# Side-chain swaps in an antibody Fv against a DUF5615 protein

The target was a DUF5615 domain-containing protein from the Bacteroidota/Chlorobiota group, or possibly one domain of it.

Target sequence: MKILLDENLPKKLKADFGTEHEVKTVRDMGWLGKKNGEILGLIVFNGFDYFVTIDKNLRFQQNLDRIELKIFLLLAKNNRRETLQVLVEKIKERIQEGNLQKLNEIS

Starting Fv, with heavy chain (HC) and light chain (LC) each numbered sequentially: VH: QVQLQESGAEVMKPGASVKISCKATGYDITEGLLEWVKQRPGHGLEWIGEINVGFDYIYYNEKFKGKATFTADTSSNTAYMQLSSLTSEDSAVYYCARVKDGTTYWGQGTTLTVSS VL: DIELTQSPATLSVTPGDSVSLSCRASQSVYDLLHWYQQKSHESPRLLIKYASKLLSGIPSRFSGSGSGTDFTLSINSVETEDFGMYFCQQVLSYPFTFGGGTKLEIK

Structure prediction before any mutation:
Amino acid sequence: MKILLDENLPKKLKADFGTEHEVKTVRDMGWLGKKNGEILGLIVFNGFDYFVTIDKNLRFQQNLDRIELKIFLLLAKNNRRETLQVLVEKIKERIQEGNLQKLNEIS
Amino acid sequence: QVQLQESGAEVMKPGASVKISCKATGYDITEGLLEWVKQRPGHGLEWIGEINVGFDYIYYNEKFKGKATFTADTSSNTAYMQLSSLTSEDSAVYYCARVKDGTTYWGQGTTLTVSS
Amino acid sequence: DIELTQSPATLSVTPGDSVSLSCRASQSVYDLLHWYQQKSHESPRLLIKYASKLLSGIPSRFSGSGSGTDFTLSINSVETEDFGMYFCQQVLSYPFTFGGGTKLEIK
Repeated sequence: MKILLDENLPKKLKADFGTEHEVKTVRDMGWLGKKNGEILGLIVFNGFDYFVTIDKNLRFQQNLDRIELKIFLLLAKNNRRETLQVLVEKIKERIQEGNLQKLNEIS
Repeated sequence: QVQLQESGAEVMKPGASVKISCKATGYDITEGLLEWVKQRPGHGLEWIGEINVGFDYIYYNEKFKGKATFTADTSSNTAYMQLSSLTSEDSAVYYCARVKDGTTYWGQGTTLTVSS
Repeated sequence: DIELTQSPATLSVTPGDSVSLSCRASQSVYDLLHWYQQKSHESPRLLIKYASKLLSGIPSRFSGSGSGTDFTLSINSVETEDFGMYFCQQVLSYPFTFGGGTKLEIK
């Protein structure tokens, strides 16, 4: 599965997904400063399956049904890797189960 | 199989209001977007707006604000569009369409005729 | 509003001909463009999403290309069932406008 991490997540979180998934960040892709429509088009073109964010950004929510992307929203008290690692394990379990919504809250 | 069944053709007088229904079968209307489109001969297709029942979200094309009102009844799995203060320019075929993962599924269309 | 200009307005062909229909956007829509077919007295039918992704059940003689502002729908060896109207629609930003259409008719 191909996973895009939001720019505000710790860069080291990529390793916590293991080797079974292709994980990129918005920064890895060079998409910093792009408008929402640009990013959505690029997400579709590059074949990303999942987007992971801690920011409850409603702009993606309005467009979810117009693209084939599923969102994992991390509900955490802070943005530290130690806190988020537990949630990454839950994401991997949810992907294995295969019963996902367009927006999936992970806590 | 996803199906959208719209209400039957309407003939209305100027100044009246009409409520067009769009009954969904094969999916729950709280899943995905539902949009409305107007088609007049010689004017092509016009996007009226969208409703996301599951997120309680509506957006109207500015051209149709005050003209169109979207509602839904989850118990009957039916979406509605009301058109107010009808004029001859409202004479058209109106479609509802489901949007899911970029794919669209269309109703059969409702013909509205507004004549004096 | 993003304006979509389709050309030609009418295209008269014989079954077996190959054709190309143009859609030009007033500003970049990236790959967020759809193609629809509409036959007389029928609802629009989605043929291609995201400029080039052919929907399941659509004949392989249909293809889409382009990105940014210039898009093409191609029909390789037109069949009698292909005659009708063709519309493009952008799904980048509100309102999600349609092009004026191209009528494909028998010569």

Every structure and binding change described here was predicted by computation, and none was observed experimentally.

## HC D101N

HC Asp101, in CDR-H3, made a salt bridge with the target's Lys102, lay against Glu68 and formed a main-chain hydrogen bond with Asp65. The predicted effect of swapping it for asparagine was negative. The mutant could not be placed reliably on the target. Asparagine keeps nearly the same shape without the charge, so the lost attraction to Lys102 was the likely cause.

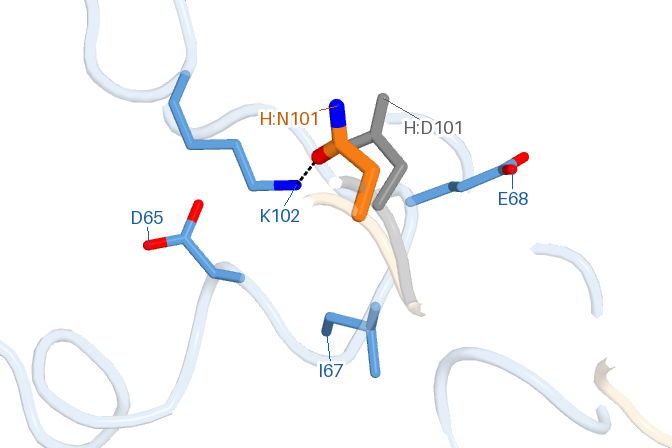
HC D101N near the target's Asp65, Glu68 and Lys102, with the old side chain in gray, the new one in orange and target residues in blue. The close-ups each come from a single predicted structure, whose polar contacts are dashed; the text counts only contacts that most of the models share.

## LC Y30E

In CDR-L1, LC Tyr30 rested on the target's Glu38 and hydrogen-bonded to it. With glutamate there, the Fv was expected to be a weaker binder than the incumbent, still the starting design. No trustworthy complex emerged. The swap probably cost twice, by removing an aromatic hydrogen-bond donor and by bringing a negative charge up to Glu38.

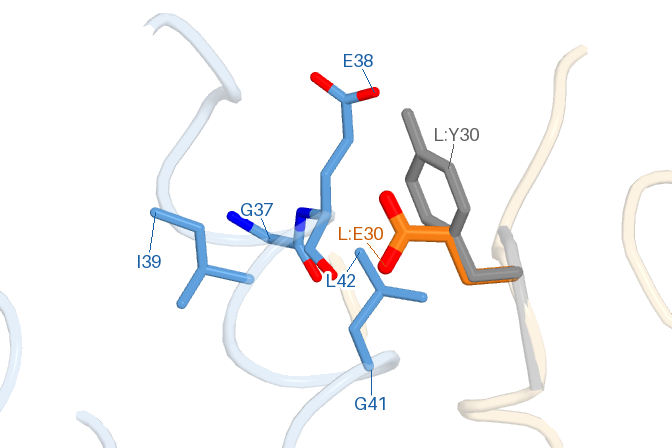
LC Y30E laid onto the earlier design's pose, near the target's Gly37, Glu38 and Gly41.

## HC D101F

This mutant put phenylalanine in place of HC Asp101, the partner of the target's Asp65, Glu68 and Lys102. Its predicted effect was negative, and its position on the target was uncertain. A phenyl ring cannot form a salt bridge, and presumably offered little in exchange among these charged residues.

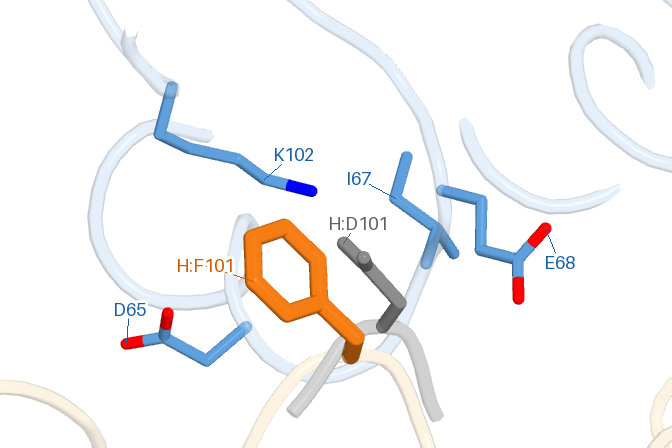
HC D101F beside the target's Asp65, Ile67, Glu68 and Lys102.

## HC Y57D

HC Tyr57 of CDR-H2 leaned on the target's Gln62. Replacing it with aspartate gave what was expected to be a weaker binder, with no dependable docking. Glutamine is polar, but its methylenes and flat amide can pack well against a ring, and a short carboxylate probably could not supply that surface.

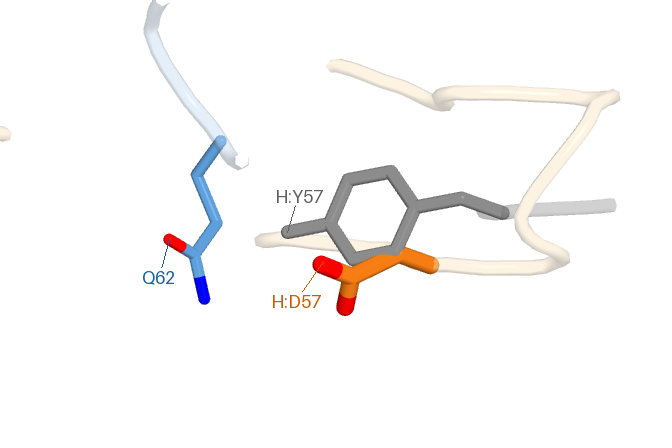
HC Y57D next to the target's Gln62.

## LC L92I

LC Leu92, in CDR-L3, sat against Gly37 on a target helix and was swapped for its isomer, isoleucine. The predicted effect was negative. No convincing pose was found, so the contacts could not explain why. Branching closer to the backbone may have suited the loop less well, or fitted poorly against the helix.

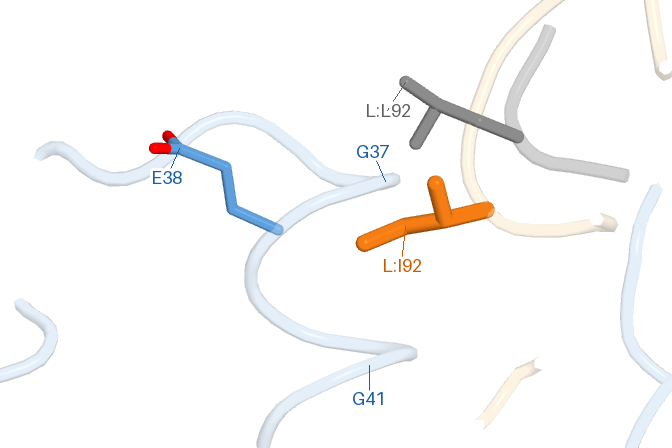
LC L92I near the target's Gly37, Glu38 and Gly41.

## LC L32M

LC Leu32 of CDR-L1 covered the target's Gly41, one helical turn along from Gly37. The methionine mutant was expected to be a stronger binder, and it became the incumbent.

LC Met32 kept the Gly41 contact and also reached the target's Val44 and Ile67. Elsewhere, LC Tyr30 settled onto Gly41 and HC Glu50 gained a hydrogen bond to the target's Asn63, although HC Asp101 came close to the like charge of Asp65. Glycine leaves a shallow hollow on a helix, and a flexible, unbranched side chain may have filled it while letting neighboring residues seat better.

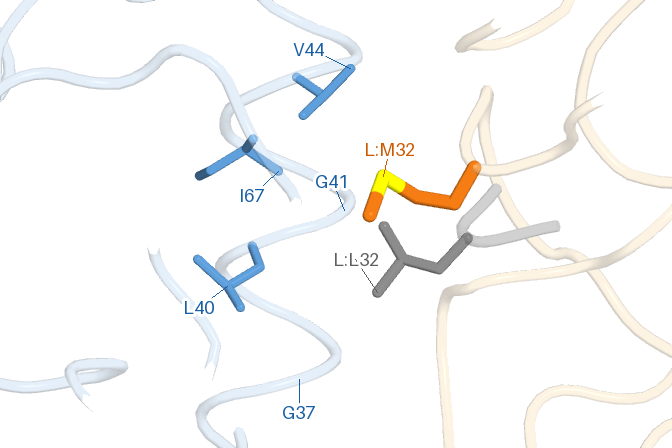
LC L32M among the target's Gly41, Val44 and Ile67.

## HC Y57D with LC Met32 in place

HC Tyr57, still resting on the target's Gln62, was swapped for aspartate in the new incumbent. The predicted effect was strongly negative. The complex again could not be modelled with confidence, which suggested that the light-chain gain did not make up for losing the ring on Gln62.

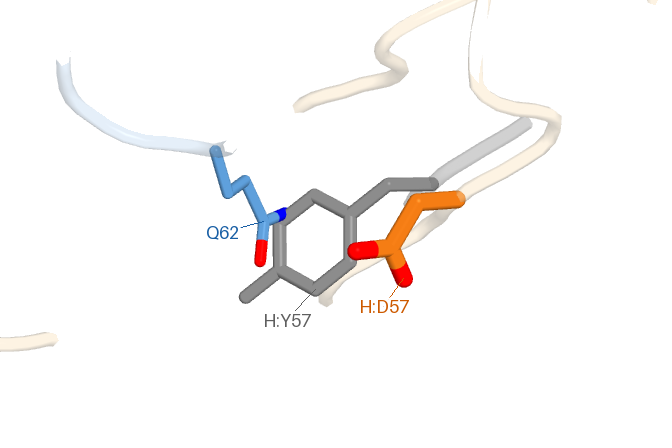
HC Y57D in the LC Met32 background, with the target's Gln62.

## HC D101S

HC Asp101 retained its bonds to the target's Asp65 and Lys102 and its contact with Glu68, but now also lay near the charge of Asp65. Serine in its place made for a much weaker expected binder. The mutant had no reliable pose. Any relief from repulsion was apparently outweighed by the loss of the salt bridge, which a small hydroxyl could not replace.

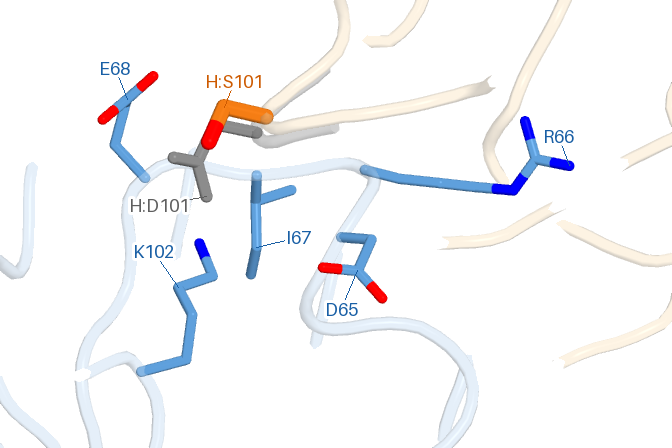
HC D101S with the target's Asp65, Arg66, Glu68 and Lys102.

## HC F55L

HC Phe55, in CDR-H2, packed against the target's Gln61 and was exchanged for leucine. The predicted effect was essentially neutral, and the incumbent kept its phenylalanine. Leucine touched Gln61 too, so nonpolar bulk seemed sufficient here, with no evident need for aromaticity.

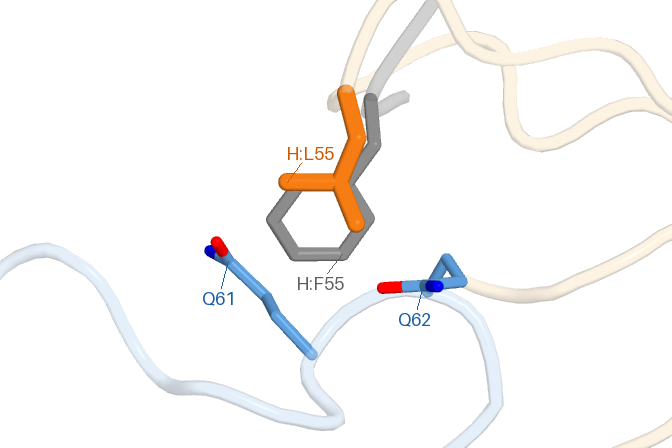
HC F55L alongside the target's Gln61 and Gln62.

## HC G32N

HC Gly32 of CDR-H1 only grazed the target's Asp65. For asparagine at this position the predicted effect was positive, and the swap was carried forward together with LC L32M.

HC Asn32 hydrogen-bonded to Asp65 and packed against it. That target residue also gained a hydrogen bond from the HC Leu33 backbone and a contact with HC Val99, and its close approach to the charge of HC Asp101 disappeared. In exchange, LC Tyr50 lost its packing and backbone hydrogen bond with the target's Ile67. A neutral amide probably suited the spot because it could donate to an aspartate without adding more negative charge.

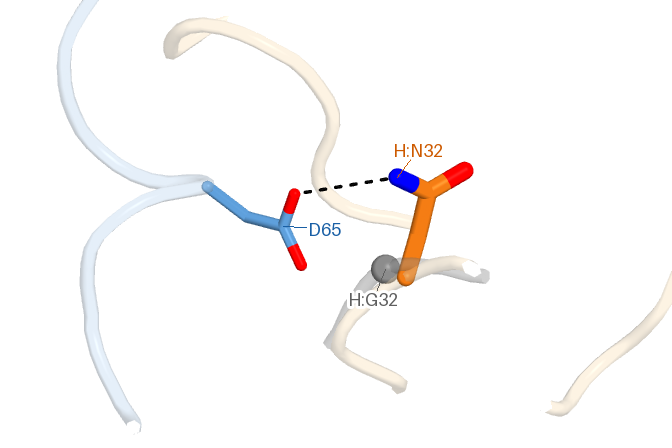
HC G32N facing the target's Asp65.

## HC N52Y

HC Asn52, in CDR-H2, hydrogen-bonded to the backbone of the target's Gln62. The tyrosine mutant was expected to bind about as well as the incumbent and was not kept. It adopted a different pose, with HC Tyr52 against the target's Val44 and Ile67 and hydrogen-bonded to the backbone of Arg66. The tie therefore said little about whether tyrosine would fit the original arrangement.

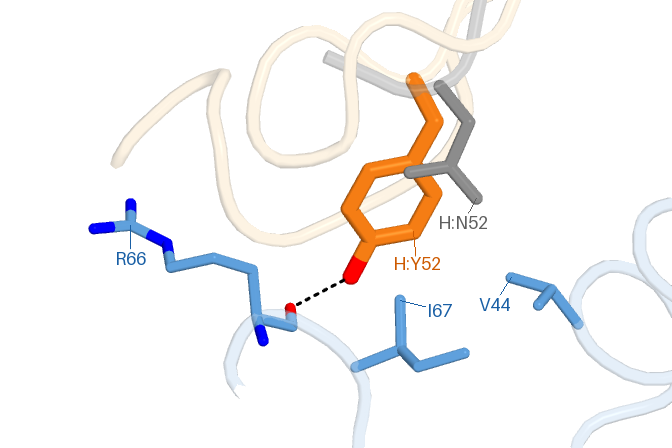
HC N52Y with the old binder laid onto the mutant's pose, near the target's Val44, Arg66 and Ile67.

## LC M32L

LC Met32, now packed on the target's Gly41 and Val44, was returned to leucine. The result was expected to be a weaker binder, so methionine stayed. Leucine touched the same residues, but LC Tyr30 lost its hydrogen bond to the target's Glu38. Methionine's advantage thus seemed to lie less in which residues it reached than in how it let CDR-L1 sit on the helix.

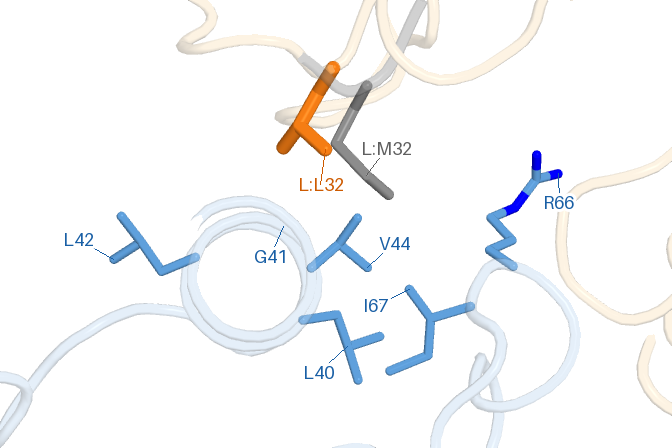
LC M32L near the target's Gly41, Val44 and Ile67.

## HC D101I

Isoleucine replaced HC Asp101, which still engaged the target's Asp65, Glu68 and Lys102. Here the predicted effect was markedly negative, and no credible complex was obtained. The charge was gone again, and branching at the beta carbon may also have disturbed the main chain that paired with Asp65.

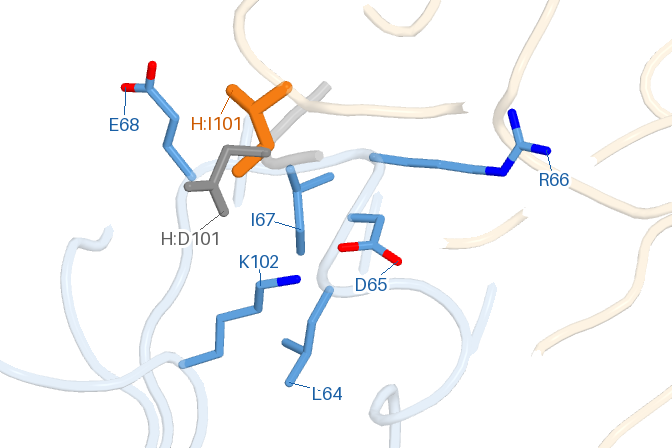
HC D101I among the target's Asp65, Arg66, Glu68 and Lys102.

## HC D101L

The same HC Asp101, with the same target partners, was next swapped for leucine. This mutant was expected to be a weaker binder than the incumbent. It kept the main-chain bond to Asp65 and the packing on Glu68, but lost the salt bridge to Lys102, which instead formed a backbone hydrogen bond with HC Glu31. Leucine branches where aspartate does, which may have helped preserve the pose. With those other contacts intact, the penalty pointed most directly to the missing charge.

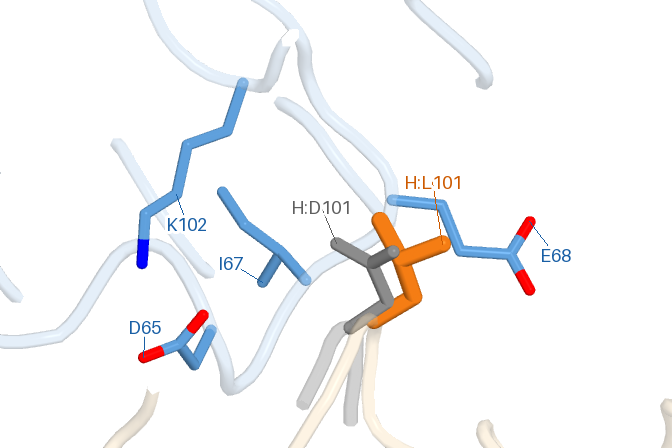
HC D101L beside the target's Asp65, Glu68 and Lys102.

## LC D31T

LC Asp31, in CDR-L1, lay against the ring of the target's Phe45. Swapping it for threonine had a positive predicted effect, and this mutant took over as the incumbent. LC Thr31 kept the Phe45 contact, while LC Lys53 newly packed on the target's Glu68. The contacts changed little, but a neutral side chain with a methyl group is plausibly a better neighbor for a phenyl ring than a carboxylate, which is costly to strip of water.

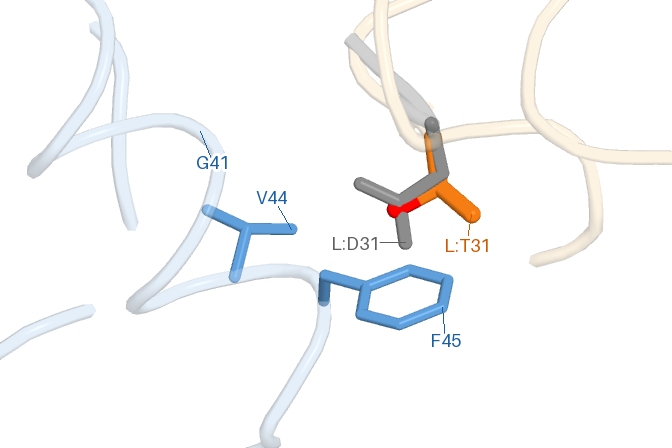
LC D31T next to the target's Gly41, Val44 and Phe45.

## LC Y30D

By this stage LC Tyr30 spread across the target's Glu38, Gly41, Leu42 and Phe45 and hydrogen-bonded to Glu38. With aspartate instead, the Fv was expected to be a weaker binder, and the incumbent stood. The mutant docked differently, with LC Asp30 only brushing the target's Asp28. As with glutamate, lost ring packing and repulsion from Glu38 were both plausible causes, and these swaps could not separate them.

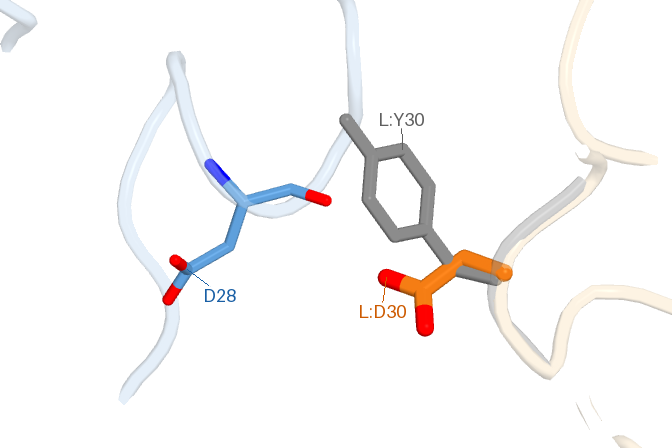
LC Y30D with the old binder laid onto the mutant's pose, near the target's Asp28.

## The final design and what the target wants

The best design combined HC G32N with LC D31T/L32M. It had a confidently modelled interface and was expected to be a much stronger binder than the starting Fv.

Final sequence: VH: QVQLQESGAEVMKPGASVKISCKATGYDITENLLEWVKQRPGHGLEWIGEINVGFDYIYYNEKFKGKATFTADTSSNTAYMQLSSLTSEDSAVYYCARVKDGTTYWGQGTTLTVSS VL: DIELTQSPATLSVTPGDSVSLSCRASQSVYTMLHWYQQKSHESPRLLIKYASKLLSGIPSRFSGSGSGTDFTLSINSVETEDFGMYFCQQVLSYPFTFGGGTKLEIK

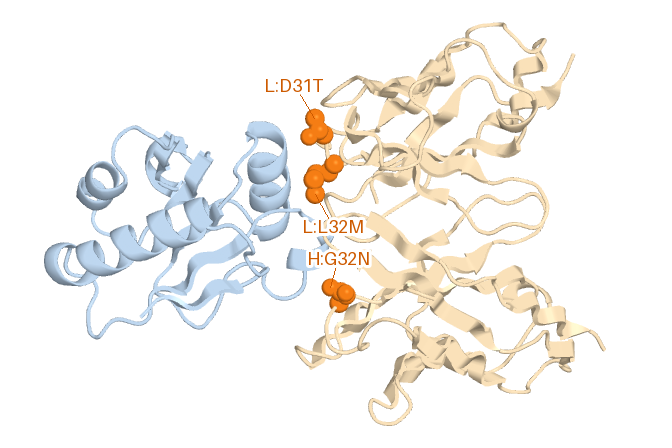
The whole final complex, with the target in pale blue, the binder in pale orange and the side chains changed by HC G32N and LC D31T/L32M as orange spheres.

On the target helix running from Gly37 to Phe45, the predictions favored uncharged side chains that packed closely: tyrosine at LC 30 to cover the surface and bond to Glu38, threonine at LC 31 against Phe45, flexible methionine at LC 32 over Gly41 and Val44, and leucine rather than isoleucine at LC 92. The target's Gln61 and Gln62 also appeared to want packing partners, with phenylalanine or leucine at HC 55 and tyrosine at HC 57.

Around the target's charged residues, the predictions favored a neutral hydrogen-bond donor at HC 32 for Asp65 and, most consistently, aspartate at HC 101 for Lys102. In the final model, the target's Arg66 was held by HC Glu35 and Glu50, and its Glu68 by LC Lys49 and Lys53, although no swap tested those pairs.

The predictions argued against neutralizing HC 101, whether with a polar or a hydrophobic residue, and against acids at LC 30, LC 31 or HC 57. Negative charge appeared useful where it met a positive partner on the target, and costly where the binder needed to pack.